# An antibody Fv against a bacterial VbhA domain protein

A serine at the start of a helix is the landmark of this site, where the starting antibody's heavy and light chains both make hydrogen bonds. It belongs to the target, a bacterial antitoxin VbhA domain-containing protein. All structures and binding outcomes here are predictions from modeled interfaces, with nothing measured.

Target: MGIKNDIEKFASDHKIALRDYQKSNLRNIEREYDGGKIDKDGVVNKVAFELKKEGRLLSSGEMRELKGKLH

Starting Fv: VH: EVQLQQSGPDLVKPGASVKISCKTSGYTFTDYSMHWVKQSHGKSLEWIGGIYPGNGKASYNQKFKDKATMTVDKSSSTGYMELRSLTSEDSAVYYCTRMELLPDFTIAFDYWGQGTLVTVSS VL: DIQMTQTTSSLSASLGDRVTITCSASQGISSDLNWYQQKPDGTVKLLIYYAKYLASGVPSRFSGSGSGTDYSLTISNLEPEDIATYYCQQTNSFPLTFGGGTKLEIK

Here is the predicted structure of the unmutated complex.
């Protein structure tokens, strides 16, 4: 499973409802990661920014949890 | 240089509302969430909530969600916090502050406004 | 909610002293702990982030340490400008919470 599925499971576990545009942006993040443009830290930072757009701030603990869930 | 300049002190009556402003400069307003902190009796600090200026979406400490409303005006790079149904327990100094993301997923309040004293008097 | 406790509410020390302020969390916070300085005029600034790193422009006489639930801020060679109240803050989970503060006075 790709990292988009990992991110979506993290969101589900934290009861975060993803908008359609965010799901589309997660696909772009996955392409960048699979293509080697960003590492796991870069993925977490981009996801944190996506969630901030809908008012969901991630704590330091949540960001590290997300990183630990990325395959 | 990053600056957060808050509105001056307010003396208000119980039951009224007050709106505090926080004008920012020296950074791109929409790149950072703005947060509000209450300081009661010159000692206790409590996080009220944070707002993302890019779209005005906010997250509140549950304790304050029925008391405080945060808004932003992107065109003036200014954040606002309105406190409603004021009581003597709302008398405090209120700070606006900027949240920064630092290495190792660290979040911190790196720049603070000067504080706004709100006094609720009968 | 994670409760942050600073058991010493005020302390006095002499210029040149080494001062340690402590802070404890009600559960492990994985070093997600910041220290803030509030001057008597109300000005607040970030001193330490992630338990041990100095914020920009902070003198090297400040240092932070700790892990798990127990953290400390140390000021070596105390100077007059260090008169302030010091607050710890956890950022491991929301709501973000602060310690009750430690007021430092110079004899």
């Amino acid at each position: 499973m790709g990292i988009k599925n990992d991110i979506e499971k993290f969101a589900s576990d934290h009861k975060i409802a993803l908008r359609d545009y965010q799901k589309s942006n997660l696909r772009n993040i996955e392409r960048e990661y699979d293509g080697g443009k960003i590492d796991k830290d870069g993925v977490v930072n981009k996801v944190a920014f996506e969630l901030k757009k809908e008012g969901r701030l991630l704590s330091s603990g949540e960001m590290r949890e997300l990183k630990g869930k990325l395959h | 240089e990053v600056q957060l300049q808050q509105s001056g002190p307010d003396l208000v009556k119980p039951g009224a509302s007050v709106k505090i402003s926080c004008k920012t400069s020296g950074y791109t307003f929409t790149d950072y969430s703005m947060h509000w902190v209450k300081q009661s009796h010159g000692k206790s600090l409590e996080w009220i909530g944070g707002i993302y200026p890019g779209n005005g979406k906010a997250s509140y400490n549950q304790k304050f969600k029925d008391k405080a409303t945060m808004t932003v005006d992107k065109s003036s790079s200014t954040g606002y916090m309105e406190l409603r149904s004021l009581t003597s327990e709302d008398s405090a100094v209120y700070y606006c502050t900027r949240m920064e993301l630092l290495p190792d997923f660290t979040i911190a309040f790196d720049y603070w406004g000067q504080g706004t004293l709100v006094t609720v008097s009968s | 909610d994670i409760q942050m406790t600073q058991t010493t509410s005020s302390l006095s020390a002499s210029l040149g002293d080494r001062v340690t302020i402590t802070c404890s969390a009600s559960q492990g916070i994985s070093s997600d702990l910041n220290w803030y300085q509030q001057k008597p005029d109300g000005t607040v600034k970030l001193l330490i982030y992630y338990a041990k790193y100095l914020a920009s422009g902070v003198p090297s006489r400040f240092s932070g340490s700790g892990s798990g639930t127990d953290y400390s801020l140390t000021i070596s060679n105390l100077e007059p400008e260090d008169i302030a109240t010091y607050y710890c803050q956890q950022t491991n989970s929301f709501p973000l919470t602060f310690g009750g503060g430690t007021k430092l006075e110079i004899k």

Numbering is sequential along each chain, not an antibody scheme. Each round mutates the parent, the best design so far.

## The target's lysine pair

In round 1, the model has heavy p.Tyr52Arg leaving the Fv far worse at binding. The tyrosine in CDR-H2 rests against target Lys52 and Lys53. Arginine keeps only Lys52, bringing like charges together, and heavy Asn55 stops packing against Lys53. Repulsion and loss of the ring are plausible causes.

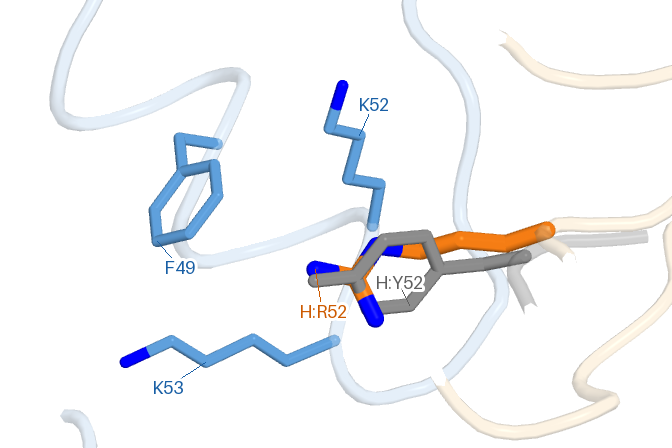
Heavy p.Tyr52Arg beside target Phe49, Lys52 and Lys53, with the old side chain gray, the new one orange and target residues blue. Each close-up shows one of several predicted models, with close polar atoms joined by dashes; the description keeps to bonds found in a majority of the models.

Round 2 examines heavy p.Tyr52Lys, and predicted binding is greatly diminished. The complex cannot be placed reliably, so the new contacts are unknown. As with arginine, a cation seems a poor substitute for a ring beside lysines.

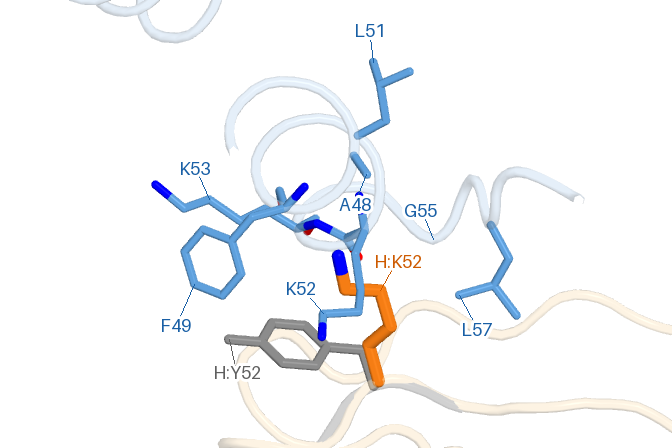
Heavy p.Tyr52Lys, laid onto the parent's pose, near target Phe49, Lys52 and Lys53.

## The loop leading into Ser60

Light p.Ser93Asp, in round 3, has essentially no effect on predicted binding. The CDR-L3 serine only grazes target Ser59. Aspartate sits near the like-charged target Glu62, while heavy Lys57 gains contact with target Gly55. This peripheral position appears tolerant, but the parent stays.

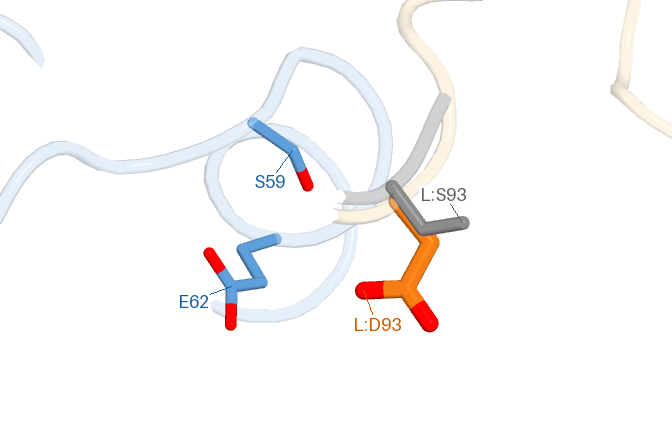
Light p.Ser93Asp with target Ser59 and Glu62.

In round 4, light p.Asp32Trp/p.Ser93Asn appears to leave the modeled Fv no better or worse at binding. Tryptophan in CDR-L1 trades a salt bridge with target Arg64 for packing against Gly61 and Arg64, still touching Ser60. Asn93 only brushes target Ser59. Heavy Asp104 loses its hydrogen bond to Arg64, while light Tyr50 gains one. These shifts may cancel out, and neither mutation is kept.

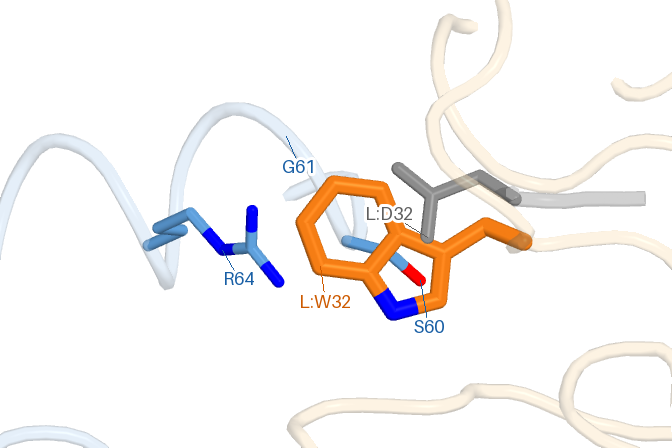
Light p.Asp32Trp with target Ser60, Gly61 and Arg64.

Round 5 tests heavy p.Gly50Ile, and computed binding falls sharply. The CDR-H2 glycine lies just within reach of target Leu57, and the variant yields no dependable pose. A branched side chain may simply not fit.

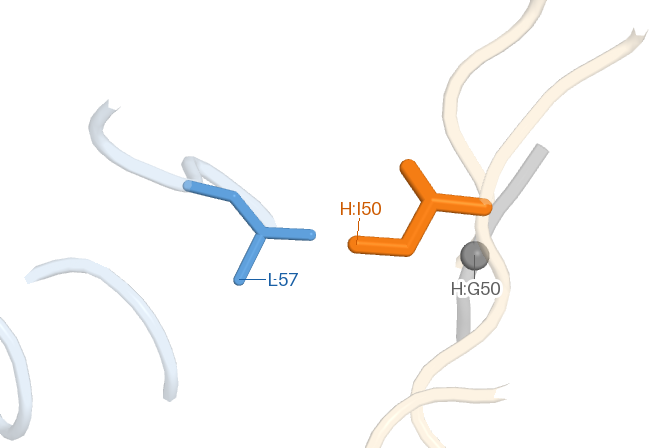
Heavy p.Gly50Ile near target Leu57.

Light p.Phe94Tyr, in round 6, improves predicted binding and becomes the parent. Both rings lie along target Leu57, Leu58 and Ser59. The added hydroxyl may suit a partly exposed edge, but the unchanged contacts do not explain the gain.

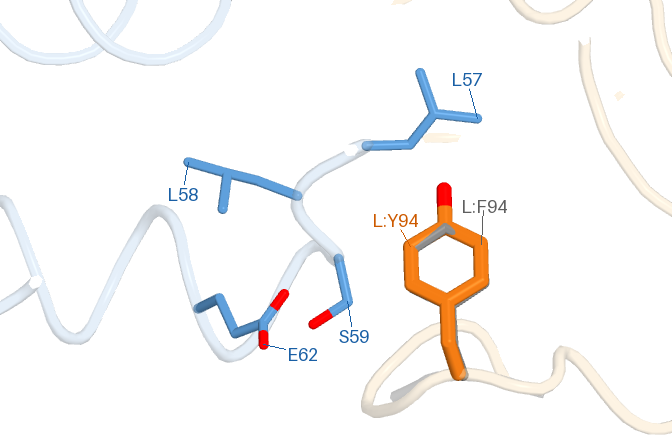
Light p.Phe94Tyr with target Leu57, Leu58, Ser59 and Glu62.

In round 7, heavy p.Tyr52Gln together with light p.Tyr94His leaves the Fv much worse at binding in this model. The tyrosines pack against target Lys52 and the Leu57–Ser59 stretch, respectively, and no trustworthy pose emerges without them. Both replacements offer less hydrophobic surface, though their effects cannot be separated.

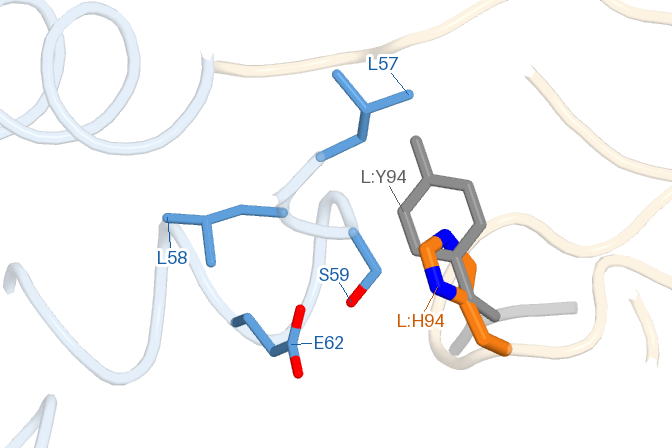
Light p.Tyr94His with target Leu57, Leu58, Ser59 and Glu62.

Round 8 examines heavy p.Ile107Glu, which diminishes predicted binding. The CDR-H3 isoleucine packs against target Ser59 and hydrogen-bonds to Ser60 through its backbone. Glutamate keeps that bond, adds one to Ser60's backbone and touches target Met63, but loses Ser59. Shielding a charge from water may cost more than these contacts repay.

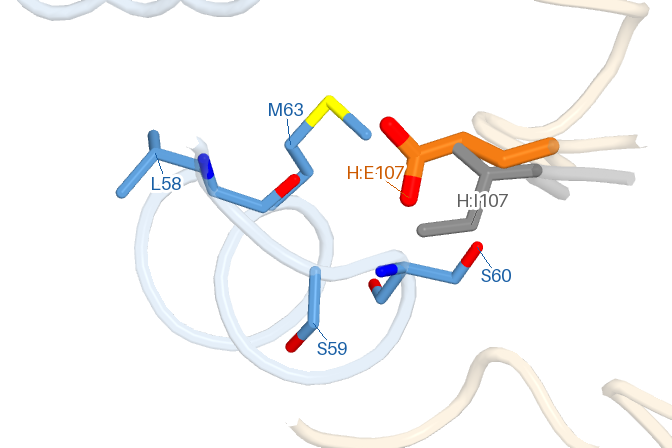
Heavy p.Ile107Glu with target Leu58, Ser59, Ser60 and Met63.

Heavy p.Gly50Ser, in round 9, weakens predicted binding. Serine, like glycine, hardly reaches target Leu57, and heavy Asn55 loses its packing against target Lys53. Given the larger loss with isoleucine, even a small side chain may crowd this position.

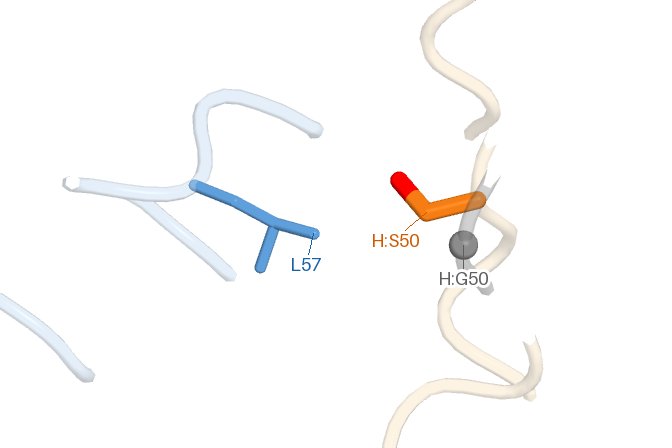
Heavy p.Gly50Ser near target Leu57.

## Around Lys53 and Arg64

In round 10, heavy p.Asn55Tyr/p.Pro103Ile appears to leave the modeled Fv better at binding, and both mutations carry forward. Tyr55 gives up asparagine's hydrogen bond to the backbone of target Lys53 but still packs against that residue, whose long side chain suits a ring. Position 103 in CDR-H3 makes no lasting target contact before or after. Heavy Asp104 gains a salt bridge with target Arg64, and heavy Ile107 leaves target Ser59. Neither mutation can be credited alone.

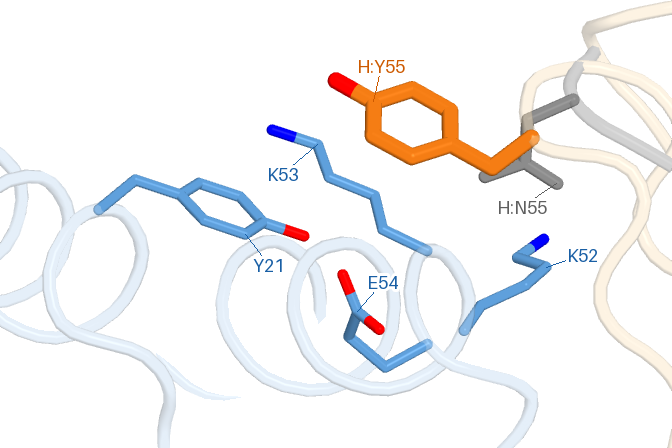
Heavy p.Asn55Tyr with target Tyr21, Lys52, Lys53 and Glu54.

Round 11 tests heavy p.Gly54Tyr, and predicted binding is largely unaffected. Neither residue steadily touches the target, so the ring in CDR-H2 probably has nothing to contribute. The parent keeps glycine.

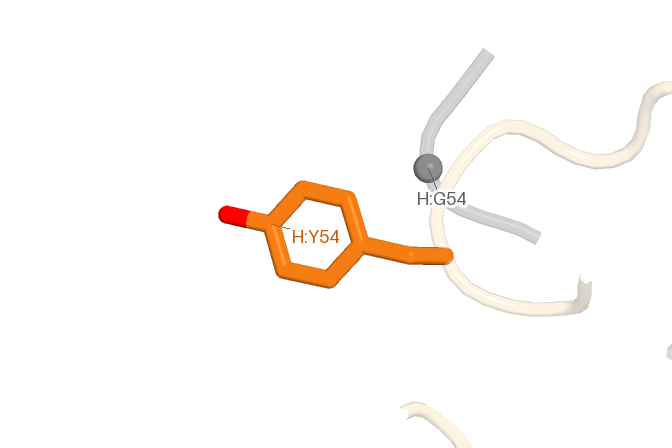
Heavy p.Gly54Tyr, with no target residue close enough to draw.

Heavy p.Asp104Asn, in round 12, makes no real difference to computed binding and is not kept. Asparagine loses the salt bridge with target Arg64 but retains the backbone hydrogen bond. The charge pair therefore seems dispensable, and is an unlikely explanation for round 10.

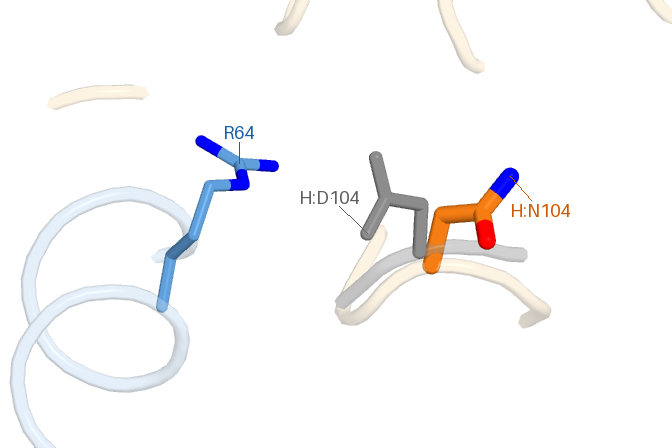
Heavy p.Asp104Asn with target Arg64.

## From Leu57 to the start of the helix

In round 13, the model has light p.Asn92Leu leaving the Fv far worse at binding. The CDR-L3 asparagine hydrogen-bonds through its backbone to target Ser59 and Gly61, and the variant has no reliable pose. Leucine has the same backbone atoms, so the asparagine side chain may help shape the loop.

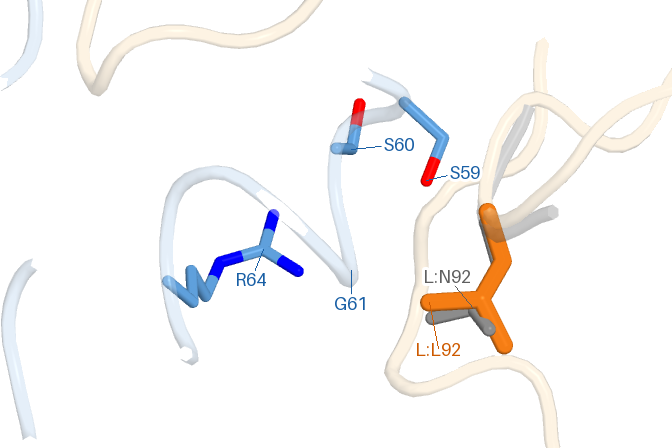
Light p.Asn92Leu, laid onto the parent's pose, near target Ser59, Ser60, Gly61 and Arg64.

Round 14 examines heavy p.Ser33Thr, which enhances predicted binding and becomes the parent. The CDR-H1 serine just brushes target Leu57, while threonine grazes Lys52 as well. Its methyl group may fill a small gap, though such light contacts are thin evidence.

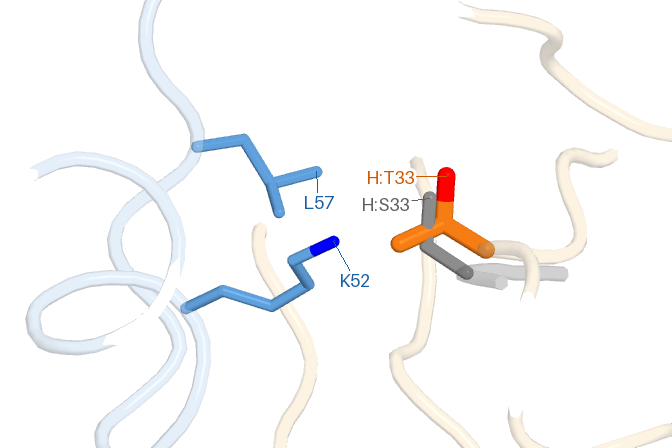
Heavy p.Ser33Thr with target Lys52 and Leu57.

Heavy p.Ile107Gly, in round 15, greatly weakens predicted binding. The backbone hydrogen bond to target Ser60 fades to a glancing contact. New contacts from light Thr91 to Ser60 and from heavy Lys57 to target Gly55 do not compensate. Taken with the glutamate result, this suggests that a bulky nonpolar side chain supports CDR-H3 here.

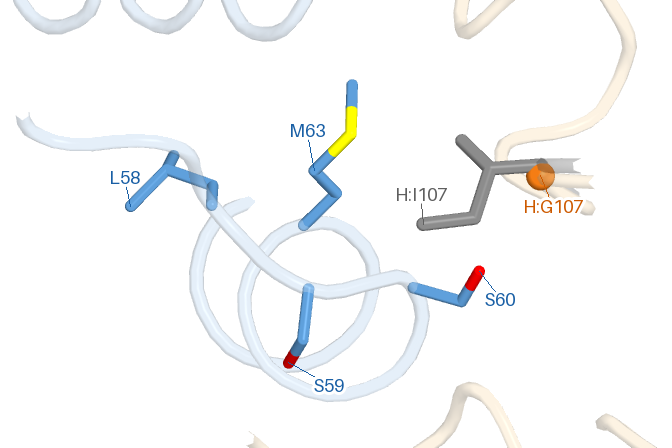
Heavy p.Ile107Gly with target Leu58, Ser59, Ser60 and Met63.

## The whole interface

The best design is the round 14 variant, carrying heavy p.Ser33Thr/p.Asn55Tyr/p.Pro103Ile and light p.Phe94Tyr. It is predicted to bind far better than the starting Fv, with a confidently modeled interface.

Final Fv: VH: EVQLQQSGPDLVKPGASVKISCKTSGYTFTDYTMHWVKQSHGKSLEWIGGIYPGYGKASYNQKFKDKATMTVDKSSSTGYMELRSLTSEDSAVYYCTRMELLIDFTIAFDYWGQGTLVTVSS VL: DIQMTQTTSSLSASLGDRVTITCSASQGISSDLNWYQQKPDGTVKLLIYYAKYLASGVPSRFSGSGSGTDYSLTISNLEPEDIATYYCQQTNSYPLTFGGGTKLEIK

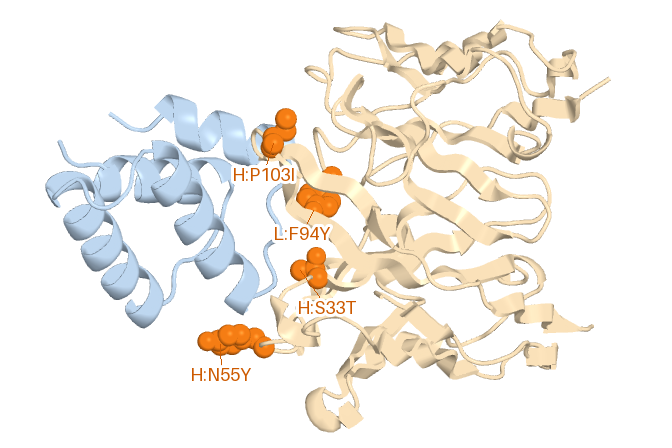
The final complex, with the target pale blue, the Fv pale orange and side chains that differ from the start as orange spheres.

The predictions favor a binder that meets target Ser59, Ser60 and Gly61 with backbone hydrogen bonds, from light Thr91 and Asn92 and heavy Phe105 and Ile107. Heavy Phe105, never mutated here, also spans target Asp41, Val44, Met63, Arg64 and Lys67. Rings are favored on the neighboring surface: heavy Tyr52 against target Phe49 and Lys52, light Tyr94 along target Leu57 to Ser59, and possibly heavy Tyr55 against target Lys53. The models prefer threonine at heavy 33, glycine at heavy 50, isoleucine at heavy 107 and asparagine at light 92, while salt bridges to target Arg64 appear individually optional. They argue against positive charge at heavy 52, added bulk at heavy 50, leucine at light 92, and an acidic or absent side chain at heavy 107.